# Side-chain requirements of a nanobody against a DUF86 domain-containing protein

The site on this DUF86 domain-containing protein poses a problem of mixed chemistry. Its largely helical surface combines aliphatic side chains and prolines with acidic and amide groups, so a binder must cover the nonpolar patches while compensating any polar group that it deprives of water. All structures here are computed, and whether a substitution helps or hinders binding is a prediction that no measurement has checked.

Target sequence: MKSRLGDKVRLLHIKEAIIEVLSYVDGVNFEAFEANSMIYNASIRQLEVIGEASNRLSEELRKQYPNIPWRQIVGLRNMLIHEYFGVDINIVWDVIRNELPPLLITINEMIDLLEEE

Starting nanobody (VHH): QVQLQESGGGLVQPGSSLRLSCAASGFTFSKYAMHWVRQAPGKGPEWVSIISSNSKYINYATSVKGRFSISRDNPSKTLYLQMNSLRPEDSAVYYCARNLLFPGFRSEKEIEEYRGQGTQVTVSS

This is the structural model for those sequences.
């Protein structure tokens, strides 16, 4: 269930998934990313993990952070995958390079605040 | 109501430095992580840097890491971006923003609610 007690574990899962994706692209340019289905498929799997873990966060926690786009994060996979055309690799790359690093900082801050409670 | 005012932009030569400032009001500044985001003509918003509410956590886009430095002064409610070794590709309107995550997937109304009007940085010879 979506209890407040489980929120720290779910935030840690989000953190680890972000770190994992960032490690996949360390030293990788877009040309190499686009050419390597192992890298971009593994990256998409981790984005799904981030969405699933975010969906399991308590409503109480999510209401404390109304500026975080929880709906978009929870539905992240659906935003990246077109029903007829498959994965949009450009959007996957953009999310990894531009959205995950600031999200990681926010997640770390959330974990710290929960530990102080 | 959140109010953010950027300043310090300008026209400079490659290799120059600029320091951007962002004055915040209408919210408890010390409780929120703050972002710098930039937007070049005809392109979507690009995240540049983030600093947590207590400055413990800081990160940068790969394209600016080692050249840009984010900081904040919570008593004066001011966010800063020191930009060194500027390149033509750094030319953009720079916005400060409160907790603006995933700007490319947000409505323009939502984005405008949490950012300032921007300050122009132009790097050319």
């Amino acid at each position: 269930m979506k209890s407040r007690l489980g929120d720290k574990v779910r935030l840690l899962h989000i953190k680890e998934a972000i770190i994992e994706v960032l490690s996949y692209v360390d030293g990788v340019n877009f040309e190499a990313f686009e050419a390597n289905s192992m890298i971009y498929n593994a990256s998409i799997r981790q984005l799904e993990v981030i969405g699933e873990a975010s969906n399991r966060l308590s409503e109480e926690l999510r209401k404390q952070y109304p500026n975080i786009p929880w709906r978009q994060i929870v539905g992240l996979r659906n935003m990246l995958i077109h029903e007829y055309f498959g994965v949009d690799i450009n959007i996957v790359w953009d999310v990894i390079r531009n959205e995950l690093p600031p999200l990681l900082i926010t997640i770390n801050e959330m974990i710290d605040l929960l530990e102080e409670e | 109501q959140v109010q953010l005012q950027e300043s310090g932009g300008g026209l400079v030569q490659p290799g120059s430095s600029l320091r951007l400032s962002c004055a915040a009001s209408g919210f408890t500044f010390s409780k929120y992580a703050m972002h710098w985001v930039r937007q070049a003509p005809g392109k979507g918003p690009e995240w540049v840097s983030i600093i947590s509410s207590n400055s413990k956590y800081i990160n940068y886009a790969t394209s600016v890491k080692g050249r840009f430095s984010i900081s904040r002064d919570n008593p004066s409610k001011t966010l800063y971006l020191q930009m060194n070794s500027l390149r033509p590709e750094d030319s953009a309107v720079y916005y400060c923003a409160r907790n603006l995550l995933f700007p490319g997937f947000r409505s323009e109304k939502e984005i405008e609610e949490y950012r300032g009007q921007g300050t122009q940085v132009t790097v050319s010879s």

Residues are numbered sequentially along each chain, not by an antibody scheme. In the starting model, CDR2 lies along the target helix running from Pro102 to Asp112, where binder Lys56 forms a salt bridge with target Asp112. CDR3 covers the target loop from Asn67 to Pro69 and the neighbouring helices. Each mutant is made from the best design so far and compared with it.

(1) Ser53Phe/Phe102Ser alters both loops. In CDR2, Ser53 hydrogen-bonds to target Glu109 through its backbone and side chain. In CDR3, Phe102 rests against target Pro69, Ile73, Leu76, Glu99 and Leu103, and its backbone bonds to that glutamate. The mutant ranks worse and is set aside. It has no reliably modelled binding mode, but the loss of a bonding hydroxyl and of a well-packed ring could each contribute.

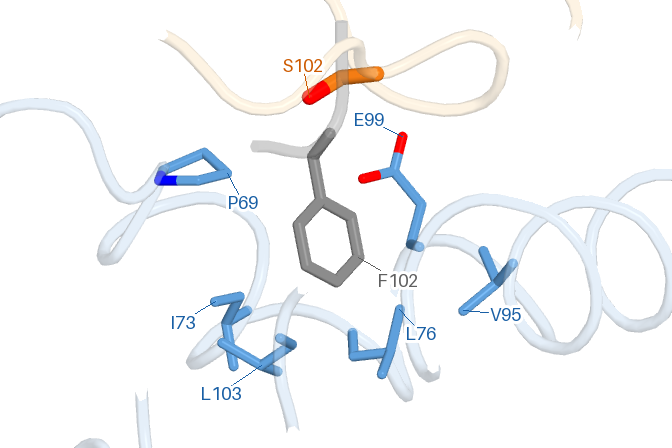
Phe102Ser, with the old side chain in gray, the new one in orange and target residues, including Pro69, Ile73 and Leu103, in blue. These views use one predicted model apiece and draw its polar contacts as dashes; a bond that most other predictions lack is treated as absent in the text.

(2) Tyr57Ile/Arg106Leu replaces a CDR2 tyrosine that lies against target Ile105, Asn108 and Asp112 and hydrogen-bonds to the aspartate. It also replaces a CDR3 arginine that contacts target Pro69 and bonds to the backbone of target Asn67. The pair is predicted to be very damaging. No dependable complex emerges, perhaps because aliphatic side chains can supply neither hydrogen bond.

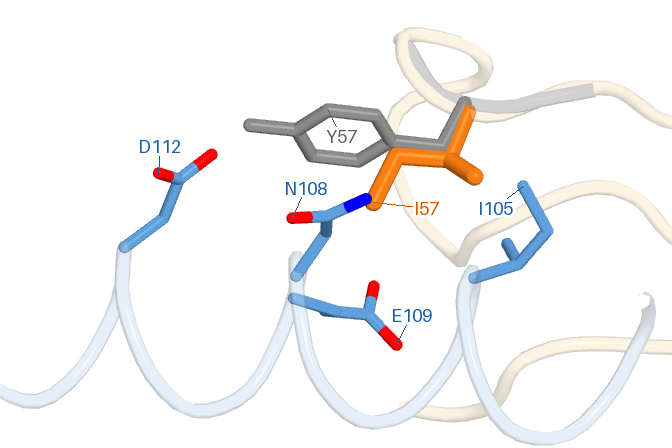
Tyr57Ile, overlaid on the earlier pose, with target Ile105, Asn108, Glu109 and Asp112.

(3) Ala33Tyr/Ser52Arg enlarges two small residues: Ala33 in CDR1 grazes target Glu109, and Ser52 in CDR2 grazes target Ile105 and Glu109. This mutant ranks far lower. Its placement is uncertain, though one plausible reading is that there is too little room beside the helix for one or both bulky groups.

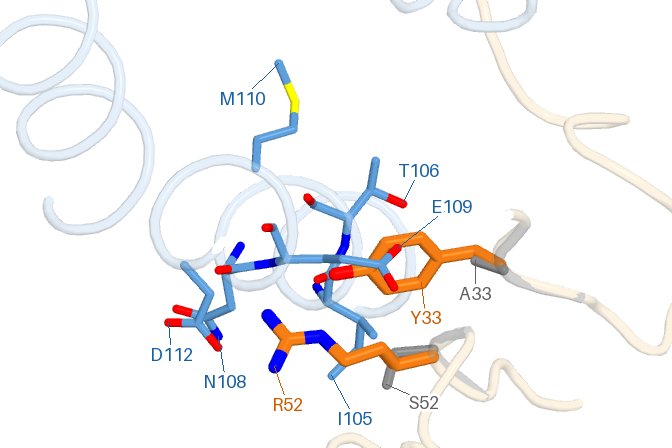
Ala33Tyr/Ser52Arg, overlaid on the earlier pose, near target Ile105, Thr106 and Glu109.

(4) Phe102His/Tyr114Leu changes the ring beside target Pro69 and Ile73, together with a CDR3 tyrosine that contacts and hydrogen-bonds to target Asn67. The result ranks worse. The new contacts cannot be assigned, but histidine is a more polar partner for a nonpolar patch, and leucine has no hydroxyl to offer the asparagine.

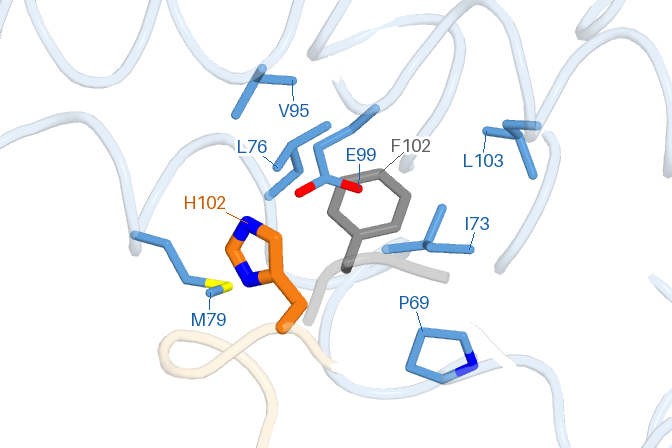
Phe102His, overlaid on the earlier pose, among target Pro69, Ile73, Leu76 and Leu103.

(5) Ser52Asn/Phe102Asp puts an amide where serine skims target Ile105 and Glu109, and a carboxylate where phenylalanine meets the nonpolar patch and target Glu99. The combination is predicted to be severely harmful. The model settles on no trustworthy arrangement. Burying a negative charge near a glutamate is probably costly, although the asparagine may share the blame.

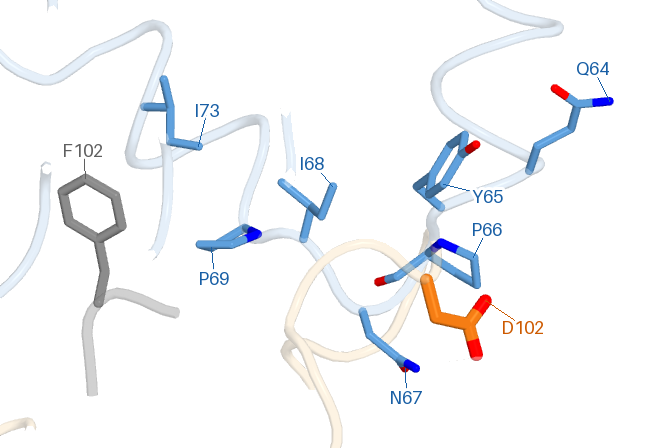
Phe102Asp, overlaid on the earlier pose, with target Gln64 to Pro69 and Ile73.

(6) Asn99Asp converts a CDR3 amide, in only marginal contact with target Asn67, into a carboxylate of nearly the same shape. The mutant ranks better and becomes the best design so far. Binder Asp99 now sits against target Asn67, which suggests that a stronger hydrogen-bond acceptor suits this neighbour, although no such bond is modelled at this stage.

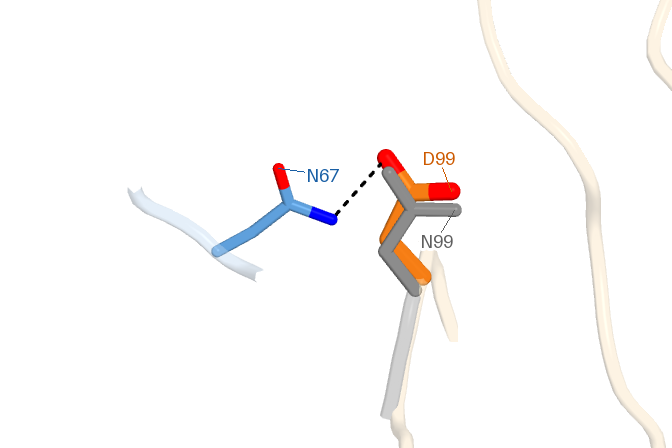
Asn99Asp beside target Asn67.

(7) Ser52Asn, now alone, changes the CDR2 serine that lightly touches target Ile105 and Glu109. It ranks far lower. The asparagine makes the same faint contacts, but CDR3 loses packing: binder Asp99 with target Asn67, binder Leu101 with target Pro69, and binder Phe102 with target Leu103. Even modest extra bulk here seems to shift how the nanobody sits, consistent with both earlier mutants at this position.

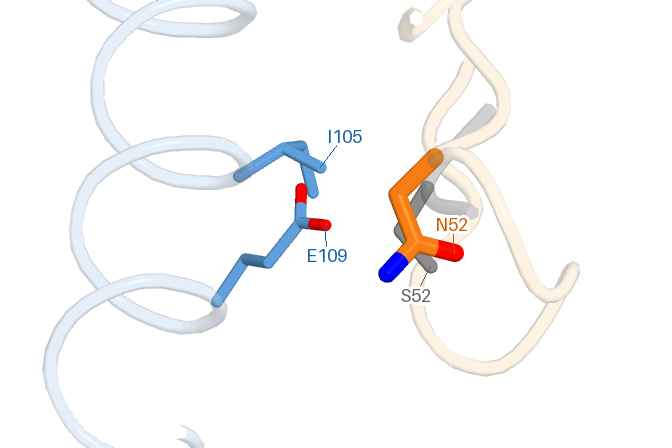
Ser52Asn with target Ile105 and Glu109.

(8) Ile50Phe/Phe105Leu exchanges one hydrophobic residue for another in each loop. Binder Ile50 in CDR2 covers target Pro102 and Ile105, while binder Phe105 in CDR3 lies on target Ile91, Val95 and Glu99. The mutant is predicted to be highly damaging. It cannot be positioned with confidence, which suggests that shape matters as well as hydrophobicity at one or both sites.

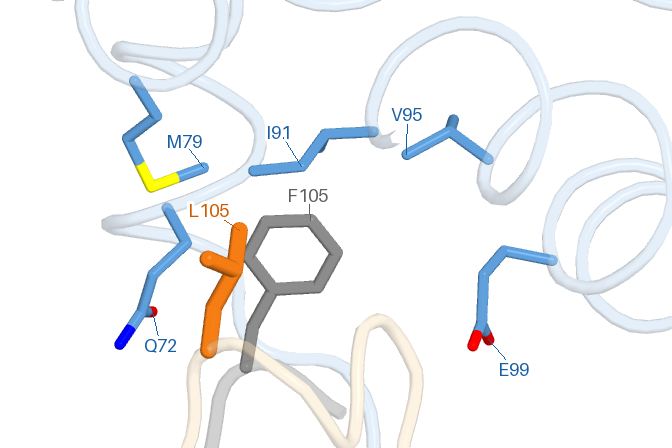
Phe105Leu near target Met79, Ile91, Val95 and Glu99.

(9) Ala33Pro/Gly104Thr affects the CDR1 alanine near target Glu109 and a CDR3 glycine that just reaches target Glu99. The pair is predicted to be tolerated, ranking about the same, and is not carried forward. Binder Pro33 brushes target Thr106 and Glu109, and binder Thr104 hydrogen-bonds to target Asp94 and Glu99. The new bonds may only repay the cost of desolvation or of altered backbone geometry.

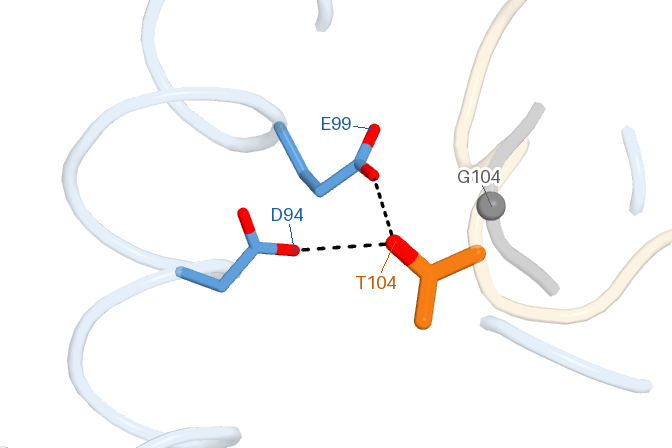
Gly104Thr with target Asp94 and Glu99.

(10) Asp99Leu/Phe102His removes the carboxylate next to target Asn67 and the phenyl ring on target Pro69, Ile73, Glu99 and Leu103. This mutant ranks far worse. No reliable interface is available to inspect, but both substitutions appear mismatched, with a hydrocarbon facing an amide and a polar ring facing a mostly nonpolar surface.

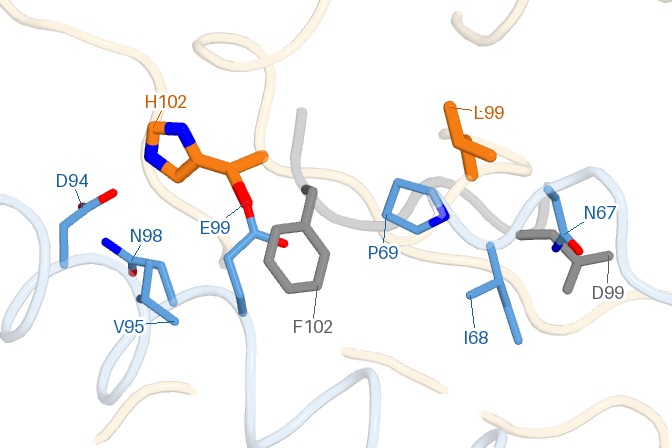
Asp99Leu/Phe102His with target residues including Asn67, Pro69, Val95 and Glu99.

(11) Tyr57Phe/Pro103His deletes the hydroxyl of the tyrosine bonded to target Asp112 and replaces a CDR3 proline that grazes target Glu99. The prediction is that the pair is very harmful. The binding geometry is unresolved. Loss of the bond to the aspartate would also fit mutant 2, but neither mutant isolates the tyrosine, and the histidine may be responsible here.

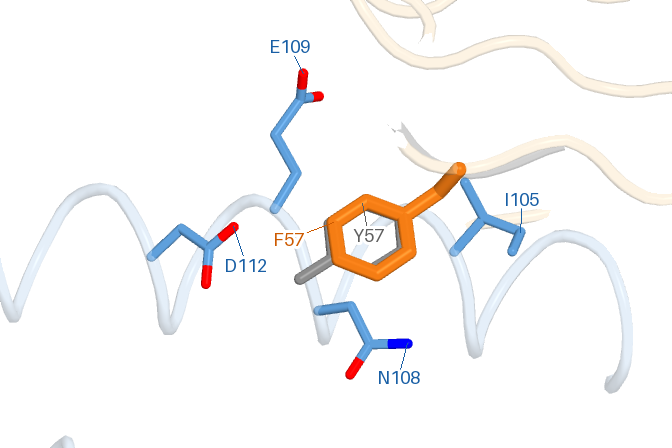
Tyr57Phe, overlaid on the earlier pose, with target Ile105, Asn108, Glu109 and Asp112.

(12) Phe102Ile substitutes a branched aliphatic group for the ring that contacts target Pro69, Ile73, Glu99 and Leu103. It ranks far lower. This single change leaves the nanobody without a well-defined placement, so hydrophobicity alone appears insufficient. The patch probably needs the reach and flat face of a phenyl ring, in keeping with the serine, histidine and aspartate mutants.

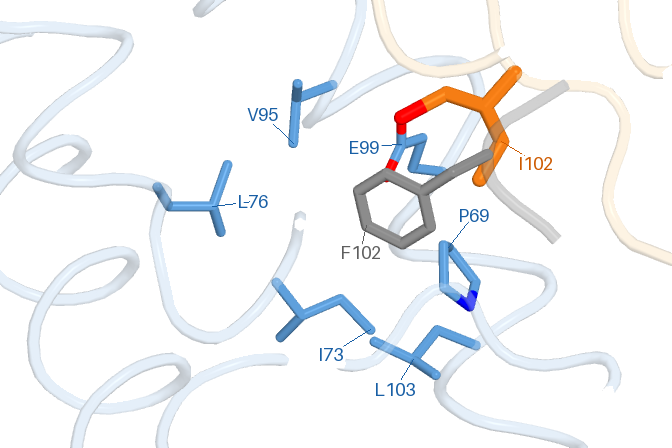
Phe102Ile among target Pro69, Ile73, Glu99 and Leu103.

(13) Ile58Gln/Pro103Ala changes two peripheral residues, a CDR2 isoleucine scarcely touching target Ile105 and the proline near target Glu99. The mutant ranks higher, and both substitutions join Asp99 in the best design so far. The new residues make equally faint contacts, which do not explain the gain. A more polar surface or a less constrained CDR3 could contribute.

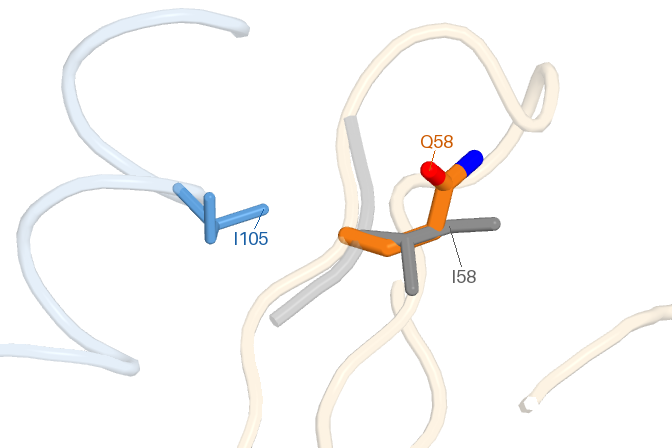
Ile58Gln beside target Ile105.

(14) Ser53Asn/Gln58Val replaces the serine bonded to target Glu109 and the glutamine at the edge of target Ile105. It is predicted to be strongly damaging. Binder Asn53 keeps the backbone bond to the glutamate but lacks the side-chain bond. Binder Ser52 now presses on that glutamate, while binder Asp99 loses its packing with target Asn67. The missing hydroxyl is a likely cause, although an effect of the valine cannot be excluded.

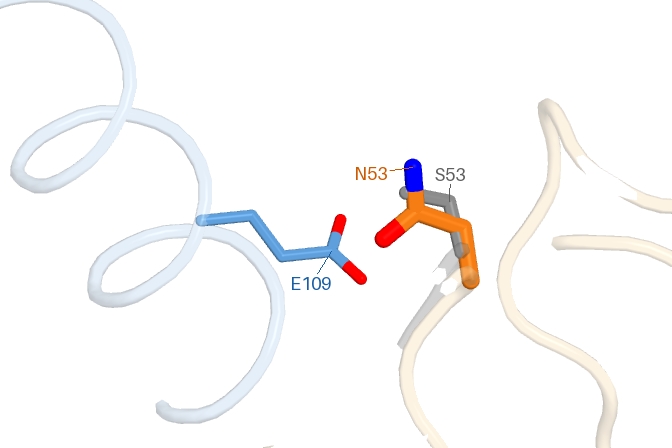
Ser53Asn with target Glu109.

(15) Asp99Tyr/Tyr114Asn alters two neighbours of target Asn67. In the best design so far, binder Asp99 both contacts and hydrogen-bonds to it, whereas binder Tyr114 only brushes it. The mutant ranks much worse. Its contacts are too uncertain to describe, but a large ring may be unable to reproduce the bond made by a short carboxylate.

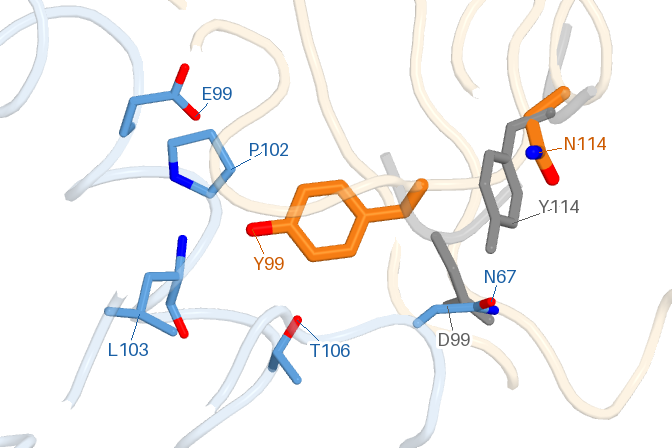
Asp99Tyr/Tyr114Asn with target residues including Asn67, Leu103 and Thr106.

(16) Asp99Gln/Arg106Leu changes the same aspartate and the arginine that rests on target Pro69. The pair is predicted to be harmful. Binder Gln99 makes only glancing contact with target Tyr65, Asn67, Ile68 and Thr106, and binder Leu106 has no persistent partner. The longer, neutral amide seems a poor replacement for aspartate, though the lost arginine may also count.

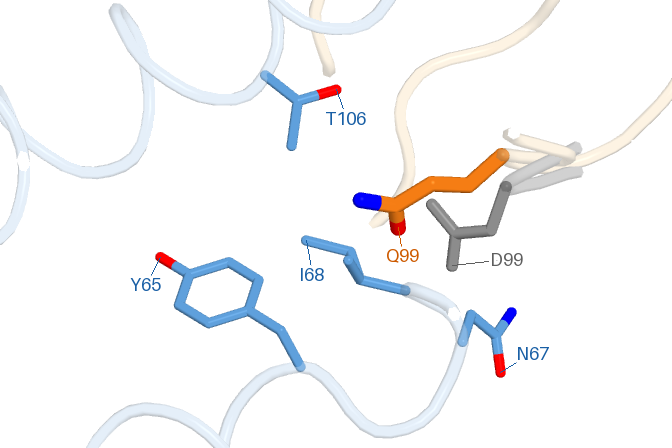
Asp99Gln with target Tyr65, Asn67, Ile68 and Thr106.

(17) Ala103Ile/Glu113Ala enlarges the alanine that skims target Glu99 and removes a CDR3 glutamate with no lasting target contact. The mutant ranks better, and both substitutions are kept. The backbone of binder Ile103 now hydrogen-bonds to target Glu99, binder Ala113 remains without a partner, and binder Arg106 loses its packing against target Pro69. The branched residue may favor a suitable loop conformation, or removing a negative charge may suit this acidic site. The two effects cannot be separated.

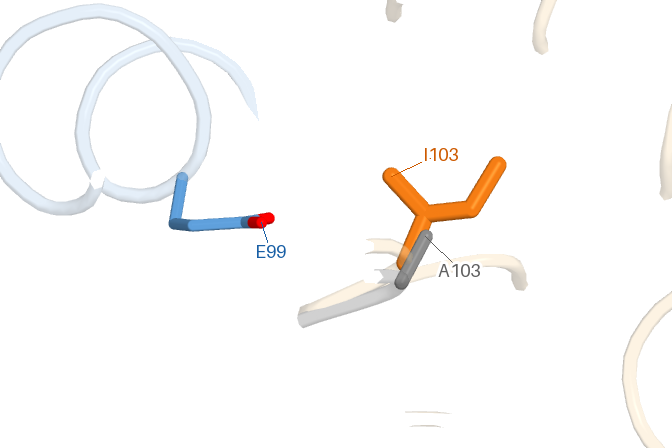
Ala103Ile beside target Glu99.

The best design overall is mutant 17, which carries Ile58Gln/Asn99Asp/Pro103Ile/Glu113Ala relative to the starting nanobody. It ranks far higher than the start, and its interface is predicted with confidence.

Final sequence: QVQLQESGGGLVQPGSSLRLSCAASGFTFSKYAMHWVRQAPGKGPEWVSIISSNSKYQNYATSVKGRFSISRDNPSKTLYLQMNSLRPEDSAVYYCARDLLFIGFRSEKEIEAYRGQGTQVTVSS

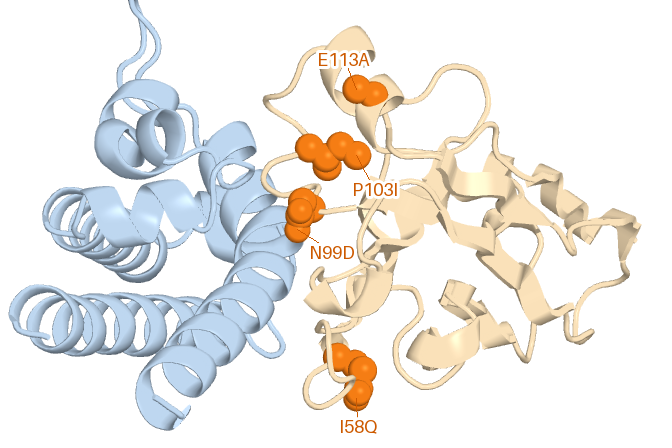
The final complex, with the target in pale blue, the binder in pale orange and the side chains that differ from the start as orange spheres.

For this target, the predictions favor closely fitted nonpolar contacts bordered by hydrogen bonds. The clearest requirement is a phenyl ring at binder position 102, against target Pro69 and Ile73. Binder Phe105 covers target Met79, Ile91 and Val95, while binder Trp47, Ile50 and Leu101 gather around target Pro102, although none of these is varied alone.

Among the polar contacts, the predictions favor a short carboxylate at binder position 99 facing target Asn67, which binder Arg106 and Tyr114 also engage. The target's acids are met by donors: binder Ser53 for target Glu109, binder Lys56 and Tyr57 for target Asp112, and the backbone of binder residues 102 to 104 for target Glu99. Binder positions 58, 103 and 113 offer room for adjustment, on the evidence of paired substitutions. The predictions argue against enlarging binder Ser52 or replacing binder Phe102 with a polar or branched aliphatic residue and, less directly, against removing the hydroxyls that face the target's carboxylates.